The target was a resolvase/invertase-type recombinase catalytic domain-containing protein from Lacrimispora, possibly a single domain of it.

Target sequence: MKTDNKKSVSRNAWIYCRVASNENNSIEMQRDRLIRFANERGFNIAGISQDIGSGLDFSRKGLAETKKAVCSKNADVVLVFNVSRIGRDTLKTTAYMKELNTLGAEFLSPTDGTIDIDFLEDAISRYYIKELS

Starting nanobody (VHH), numbered sequentially along the chain: QVQLVESGGGLVQVGGSLRLSCVVSGSNERIPYMGWYRQAPGKRREMVADIFNGGNTNYAGSVKGRFTISRDNAKKTSYLQMNNVKPEDTGVYYCRLIVSDSYWGQGTQVTVSS

Predicted starting complex, target first:
Amino acid sequence: MKTDNKKSVSRNAWIYCRVASNENNSIEMQRDRLIRFANERGFNIAGISQDIGSGLDFSRKGLAETKKAVCSKNADVVLVFNVSRIGRDTLKTTAYMKELNTLGAEFLSPTDGTIDIDFLEDAISRYYIKELS
Amino acid sequence: QVQLVESGGGLVQVGGSLRLSCVVSGSNERIPYMGWYRQAPGKRREMVADIFNGGNTNYAGSVKGRFTISRDNAKKTSYLQMNNVKPEDTGVYYCRLIVSDSYWGQGTQVTVSS
């Protein structure tokens, strides 16, 4: 028997949004785009968290909620519009993503595709080594 | 071709209950997002409740504990159970869904009388 069910296996996605300020419903627009992206990829949407605030502040409640969803195995994919939504500090952003990746989550973006966290870590390490030499 | 048919609006007394329904037709696609919004006279349309295809729900603070959103994926239907209604719940209630695009119903009036 042939099966056409390969695409029916759904992953559970958590949507994370952030804007510095919510002008012209900008966070709602980001949210809606990510809902459509999840649907395009066939994901179940496990939930959403969002922050209005600086990308330099990693104590944001929405980041904590996203981590909780991954820790509890409620989600195995985190959807962000792009990496800068997670943060504007490269080291802290990469560390956050690596932590969640170690807990079993993949990061996806409609603009960046699958985010290669190991590549980002390698780039940072090579920059640091170059600066020391 | 996507159509939303809302029902269940009307007059309800303070402290009473009302159940709104929204039936989606014209699409065979799964619906990742279904929501209910409302607009009182002279106010902006606001989200009341929404539900994702994974079952997660969100509520406006003003209705939390009193309203319950649910969905029946087989019937492509969203429900808003409104309990212990208050005068401030009066308004036009709109069904919304997101698939490839965002769709809105025409609205159903809910009027809470004392």

Everything said here about binding comes from computed structures and outcomes, not from measurements.

The first design carried G54I in CDR2, where the binder's Gly54 only grazed Asn44 and Ile45 of the target. Predicted affinity was far lower than for the starting design, which remained the working design. No reliable binding pose emerged, so the isoleucine's contacts could not be read. A β-branched side chain may have crowded this loop or disfavored a backbone shape that glycine adopts easily.

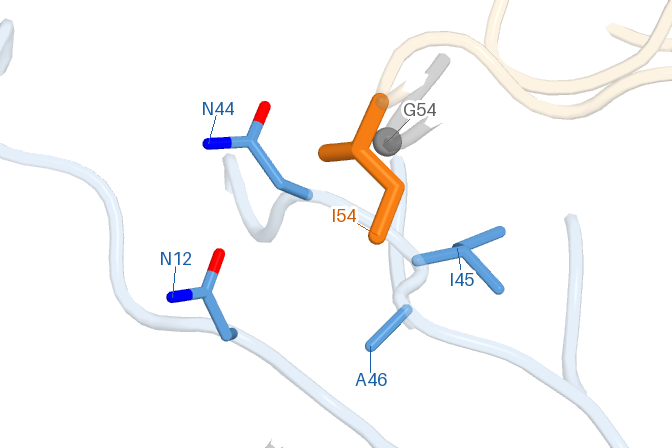
G54I laid onto the earlier design's pose, with the old side chain in gray, the new one in orange and target residues Asn12, Asn44, Ile45 and Ala46 in blue. These views use one predicted model apiece and draw its polar contacts as dashes; the text counts only contacts that most of the models share.

N56F replaced a CDR2 asparagine that rested against the target's Ala46 and Gly47. This design outperformed the start in silico and became the working design. Phe56 kept both contacts and also reached Trp14 and Ile48 on the target's strands. A flat, nonpolar ring probably covered this largely hydrophobic patch better than a short, polar amide could.

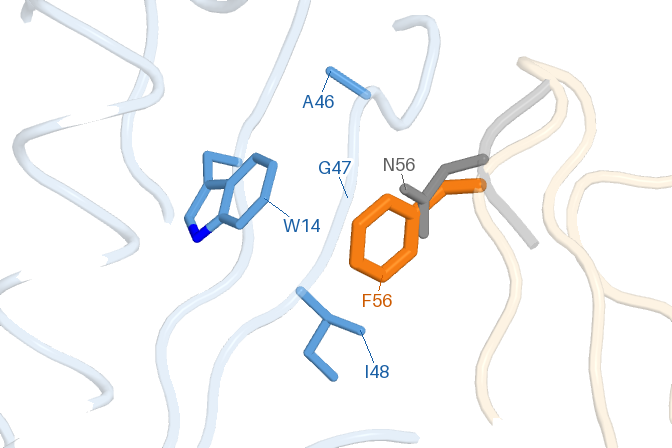
N56F beside target residues Trp14, Ala46, Gly47 and Ile48.

N53Q lengthened the CDR2 side chain that hydrogen-bonded to the backbone of the target's Ile45. Predicted affinity was lower, and Asn53 was kept. Gln53 found no stable partner. Elsewhere, the binder's Arg30 lost a hydrogen bond to target Asn44, while the backbone of its Val99 gained one to target Asn39. The amide chemistry was unchanged, so the extra methylene probably carried the group past its bonding position.

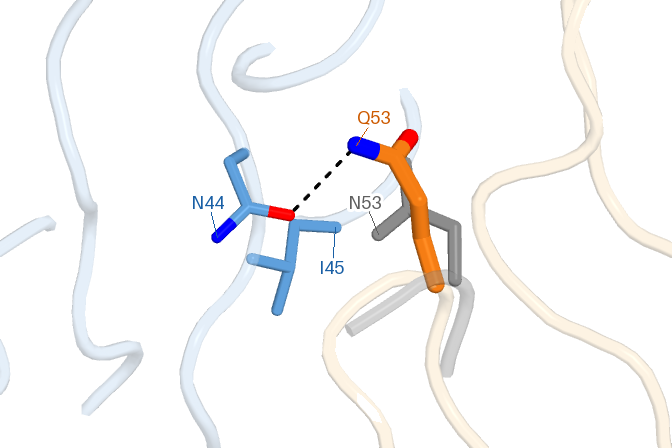
N53Q near target residues Asn44 and Ile45.

F56H exchanged the binder ring that lay against target Trp14, Ala46, Gly47 and Ile48. The design underperformed in silico, leaving Phe56 in place. His56 still touched Ala46 and Gly47 but no longer Trp14 or Ile48, much like the original asparagine. Aromaticity alone appeared insufficient, with imidazole likely too small or too polar for the patch.

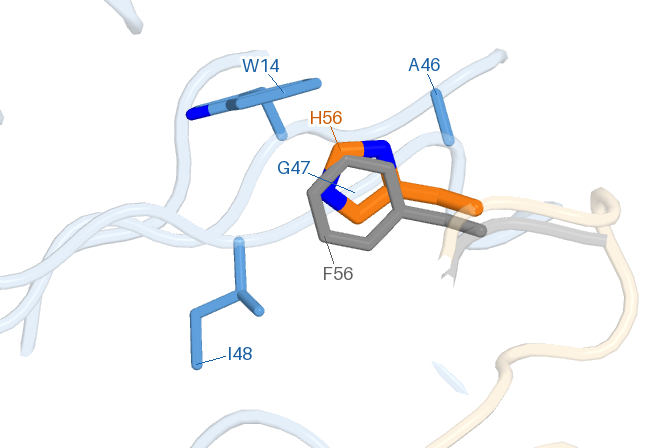
F56H with target residues Trp14, Ala46, Gly47 and Ile48.

In CDR1, P32L replaced a proline that sat against Ile35 and Asn39 on a target helix. Predicted affinity was much lower, and the substitution was dropped. The complex could not be modelled with confidence. Leucine is hydrophobic too, but it projects farther and lacks the ring that restrains the backbone, so either crowding or a looser loop could have been responsible.

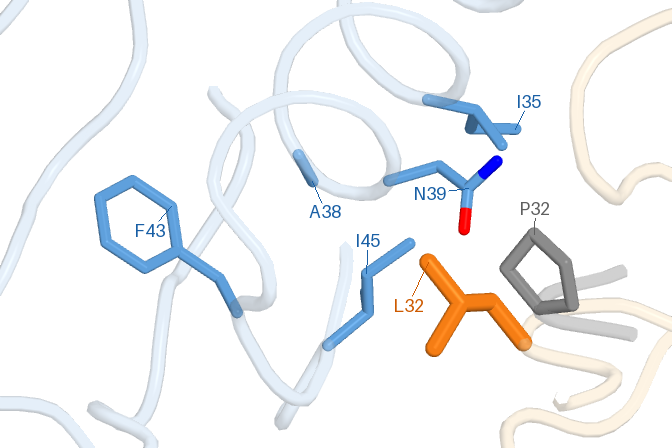
P32L among target residues Ile35, Ala38, Asn39, Phe43 and Ile45.

I31M changed the neighboring CDR1 residue, which had no persistent contact with the target. The design outperformed the working design in silico and took its place, now carrying I31M + N56F. Met31 made no lasting contact either, so the interface contacts did not explain the gain. An indirect effect on the loop between the binder's Arg30 and Pro32 was possible.

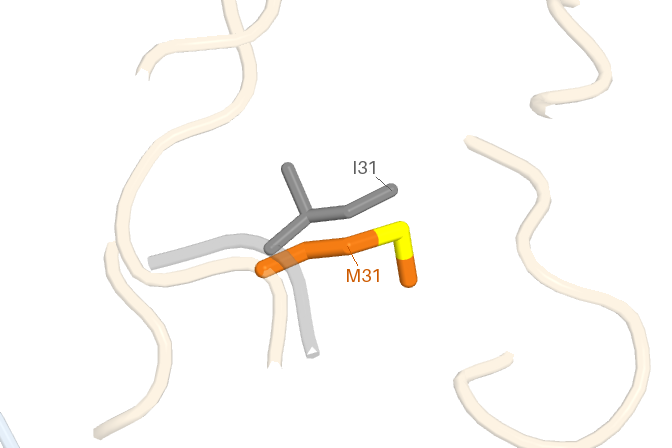
I31M, with no target residue close enough to be drawn.

I98F put an aromatic ring in CDR3, where Ile98 leaned on the target's helical Asp32 and Ile35. Predicted affinity came out lower, so Ile98 stayed. Phe98 touched the same residues, and the binder's Ser100 gained contact with target Arg36. The contacts gave no clear reason for the decline, although a broad, rigid ring may have fitted the helix surface less closely than a compact aliphatic group.

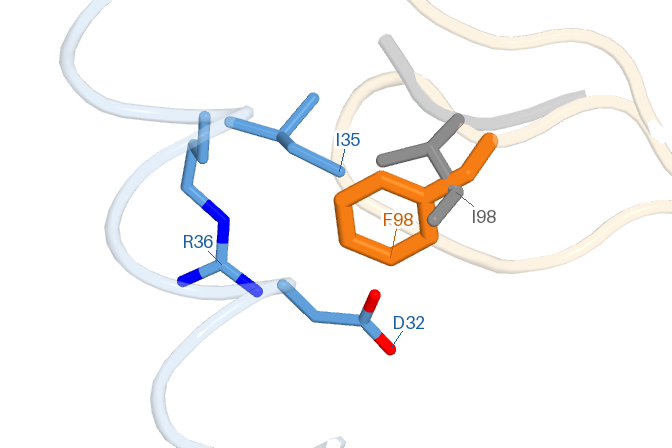
I98F next to target residues Asp32, Ile35 and Arg36.

N53W returned to the binder's Asn53, which in the current working design hydrogen-bonded to the backbone of target Phe43 and Ile45 and lay against Asn44. This design underperformed badly in silico and was set aside. It yielded no dependable pose. A bulky indole could hardly reproduce the amide's bonding geometry, and together with the glutamine result this suggested that the site needed a short polar side chain.

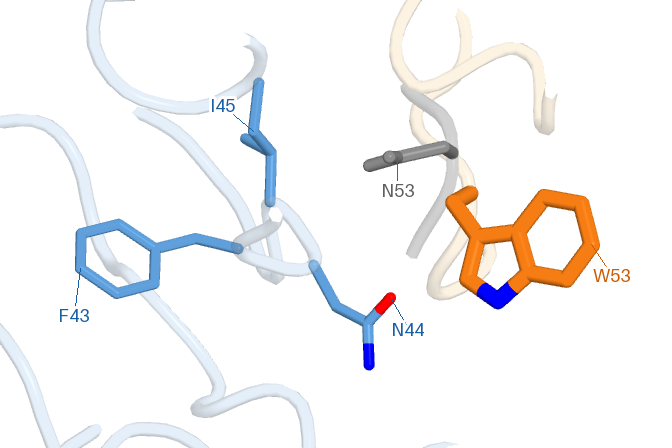
N53W beside target residues Phe43, Asn44 and Ile45.

With I98W, tryptophan replaced the binder isoleucine that contacted target Asp32 and Ile35. Predicted affinity was far lower, and the working design was unchanged. No convincing arrangement of the complex was found. Since the penalty grew from phenylalanine to tryptophan, the space against the helix was probably too limited for large rings.

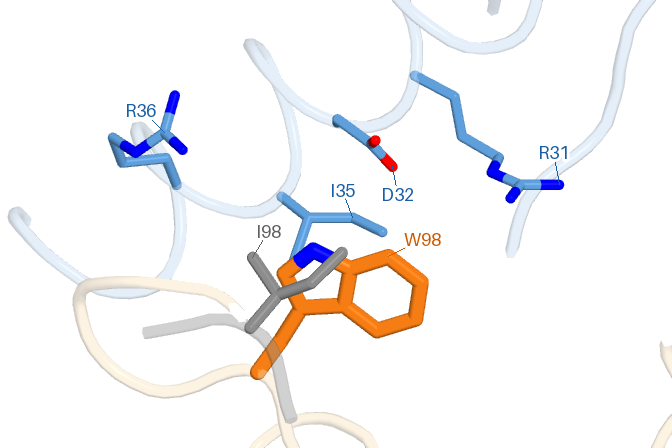
I98W with target residues Arg31, Asp32, Ile35 and Arg36.

G54L added a side chain to the binder's Gly54, whose backbone by now formed a hydrogen bond with the backbone of target Ile45. The design underperformed in silico, and glycine was retained. Leu54 touched the target's Asn12, Asn44, Ile45 and Ala46, but the backbone bond was no longer seen. In CDR1, Arg30 also lost its packing against target Gly42, and Pro32 its contact with target Ile35. As may have happened with isoleucine, the added bulk seemed to disturb the binder's seating, at a cost the new contacts did not repay.

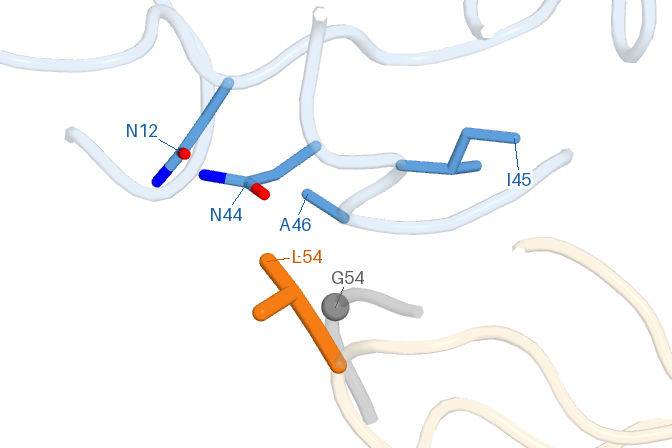
G54L among target residues Asn12, Asn44, Ile45 and Ala46.

P32S placed a small polar residue where the binder's proline met target Ile35 and Asn39. Lower predicted affinity kept it out of the working design. Ser32 touched and hydrogen-bonded to Asn39, and the binder's Glu29 gained a hydrogen bond to the same residue. However, position 32 no longer reached Ile35, and the binder's Arg30 stopped packing against target Gly42. With both leucine and serine falling short, proline's combination of compact nonpolar surface and backbone rigidity was the likely advantage.

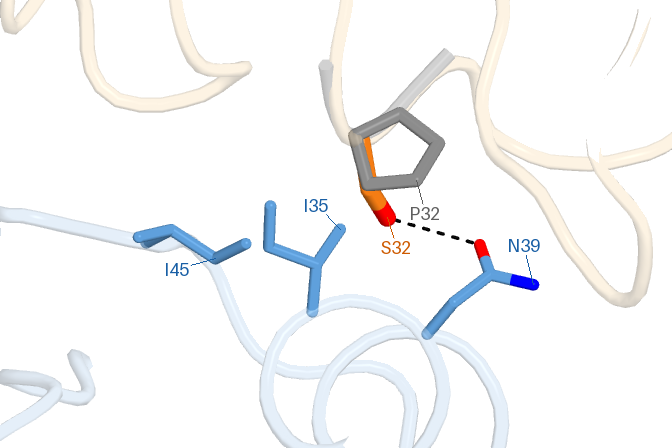
P32S near target residues Ile35, Asn39 and Ile45.

I98A trimmed the CDR3 side chain that bore on target Asp32 and Ile35 to a methyl group. In silico it underperformed by a wide margin and was not carried forward. The model settled on no trustworthy pose. Alanine presumably left too little nonpolar surface to meet Ile35, suggesting that this position had a lower size limit as well as an upper one.

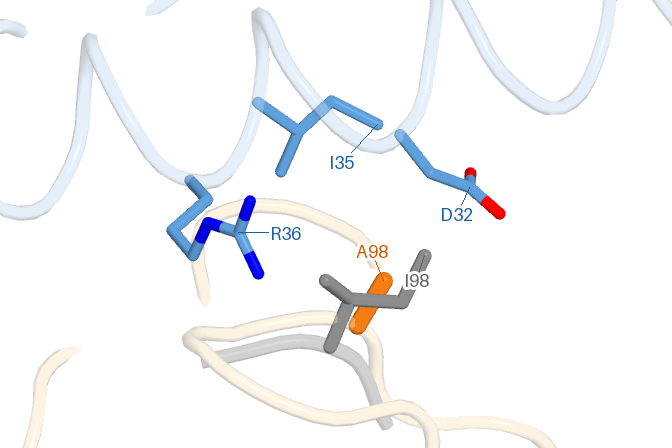
I98A with target residues Asp32, Ile35 and Arg36.

D50E extended the CDR2 aspartate that formed a salt bridge with the target's Arg31. Predicted affinity was higher, and the working design became I31M + D50E + N56F. Glu50 kept the salt bridge, while the binder's Arg96 was no longer close to the like charge of Arg31. Packing was lost between binder Tyr33 and target Arg31, and between binder Ile98 and target Asp32. The longer acid may have held Arg31 in a position that eased repulsion from Arg96, enough to outweigh those losses.

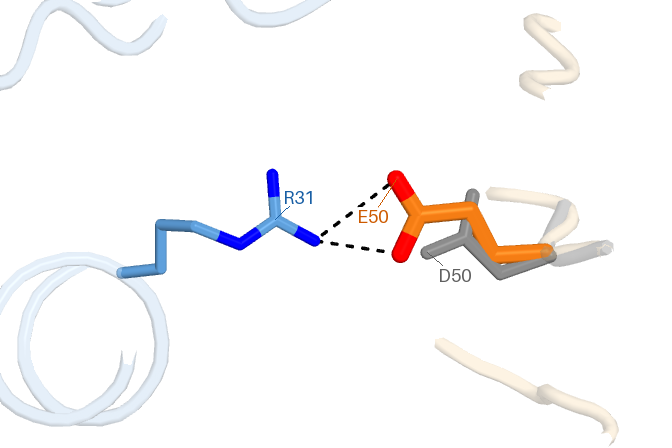
D50E beside target residue Arg31.

D101E made the same one-carbon extension in CDR3, at an aspartate that only brushed the target's Arg36. Predicted affinity was essentially unchanged, and Asp101 was kept. Glu101 had equally marginal contact with Arg36. Despite the complementary charges, the added reach produced no salt bridge, probably because the residue lay at the edge of the interface.

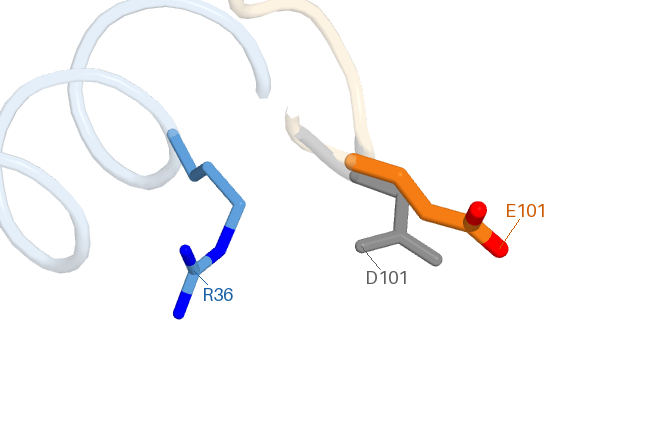
D101E near target residue Arg36.

S100T added a methyl group to a CDR3 serine that lightly touched target Arg36 and Asn39. The design performed about as well as the working design in silico and was not adopted. Thr100 skimmed only Arg36, and the binder's Arg30 lost its hydrogen bonds to target Asn44 and the Gly42 backbone. Position 100 appeared to contribute little, and those particular Arg30 bonds could apparently be lost without a clear penalty.

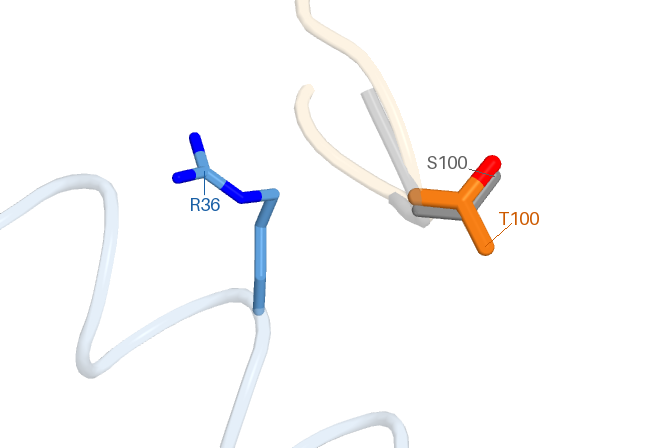
S100T near target residue Arg36.

F56Y added a hydroxyl to the binder's Phe56, which at this stage covered target Trp14, Ala46 and Gly47. There was no appreciable change in predicted affinity, so phenylalanine remained. Tyr56 touched the same residues and formed no new hydrogen bond. The six-membered ring shared by both, and absent from asparagine and histidine, seemed to be what suited this patch.

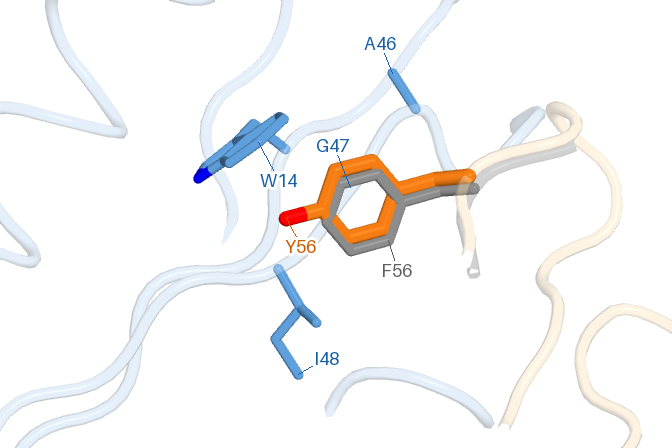
F56Y with target residues Trp14, Ala46, Gly47 and Ile48.

R30F replaced the CDR1 arginine that lay against target Gly42 and hydrogen-bonded to Asn44 and to the backbone of Gly42 and Phe43. The design strongly underperformed in silico, and Arg30 was retained. Phe30 made only glancing contact with target Asn39, and the binder's Asn53 lost its bond to the Phe43 backbone. In CDR3, Arg96 gained a salt bridge with target Glu28 and Ile98 reached target Arg36, but these did not compensate. A ring with no hydrogen-bond donors probably released the binder's hold on the target loop far more completely than the partial loss seen with S100T.

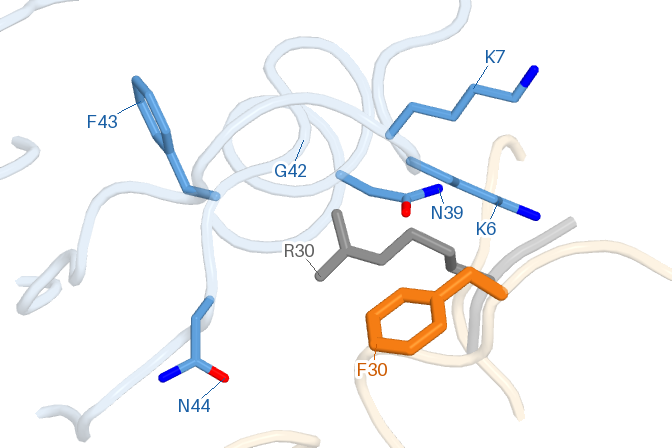
R30F with target residues Lys6, Lys7, Asn39, Gly42, Phe43 and Asn44.

I98V removed one carbon from the binder's Ile98, whose contact was now with target Ile35 alone. Predicted affinity stayed about level, and the working design kept isoleucine. Val98 still met Ile35, and the binder's Arg96 gained a salt bridge with target Glu28 to no evident net benefit. Set against the alanine, phenylalanine and tryptophan results, this pointed to a preference for a medium-sized, branched aliphatic residue.

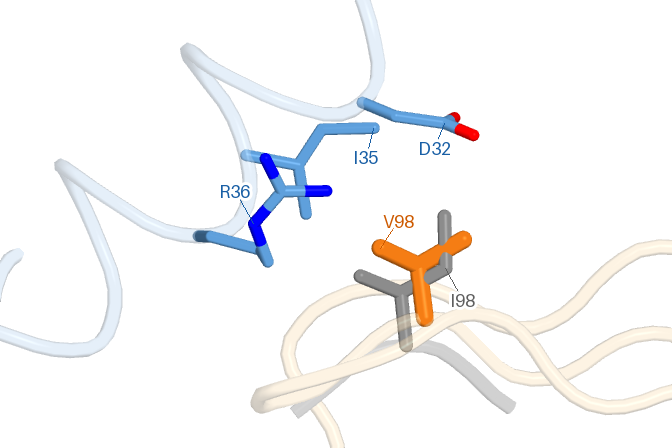
I98V next to target residues Asp32, Ile35 and Arg36.

The best design overall was I31M + D50E + N56F. Its predicted affinity was far higher than that of the starting nanobody, and its interface was modelled with confidence.

Final sequence: QVQLVESGGGLVQVGGSLRLSCVVSGSNERMPYMGWYRQAPGKRREMVAEIFNGGFTNYAGSVKGRFTISRDNAKKTSYLQMNNVKPEDTGVYYCRLIVSDSYWGQGTQVTVSS

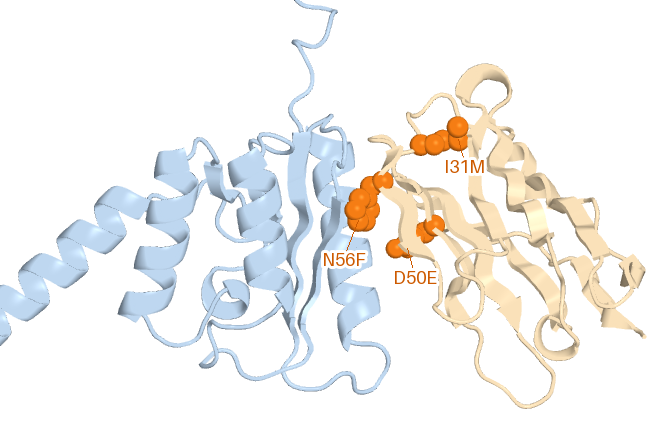
The whole final complex, with the target in pale blue, the binder in pale orange and the side chains that differ from the start as orange spheres.

Along the target loop from Gly42 to Ala46, the predictions favored precisely placed hydrogen bonds, largely to the backbone. The binder supplied these through the long donor side chain of Arg30, the short amide of Asn53 and the backbone of Gly54. Beside that loop, the patch formed by target Trp14, Ala46 and Gly47 favored phenylalanine or tyrosine at binder position 56.

On the target helix, Ile35 was the hydrophobic center, met by the binder's Pro32, Tyr33, Phe52 and Ile98. The predictions favored proline at 32 and isoleucine or valine at 98, while Tyr33 and Phe52 were never varied. The helix's charges were matched by an acid at binder position 50 for target Arg31, with glutamate preferred to aspartate, and by the binder's unvaried Arg96 for target Asp32. Methionine was favored at binder position 31 without any steady contact, and conservative substitutions at 100 and 101 made little difference.

The predictions argued against replacing the binder's Arg30 with a nonpolar ring, lengthening or enlarging Asn53, adding bulk at Gly54, trading Pro32 for leucine or serine, using smaller polar residues at 56, and placing either alanine or a large aromatic at 98. They favored added hydrophobic surface at the Trp14 patch, provided the backbone hydrogen bonds and the close fit around the target's Ile35 were preserved.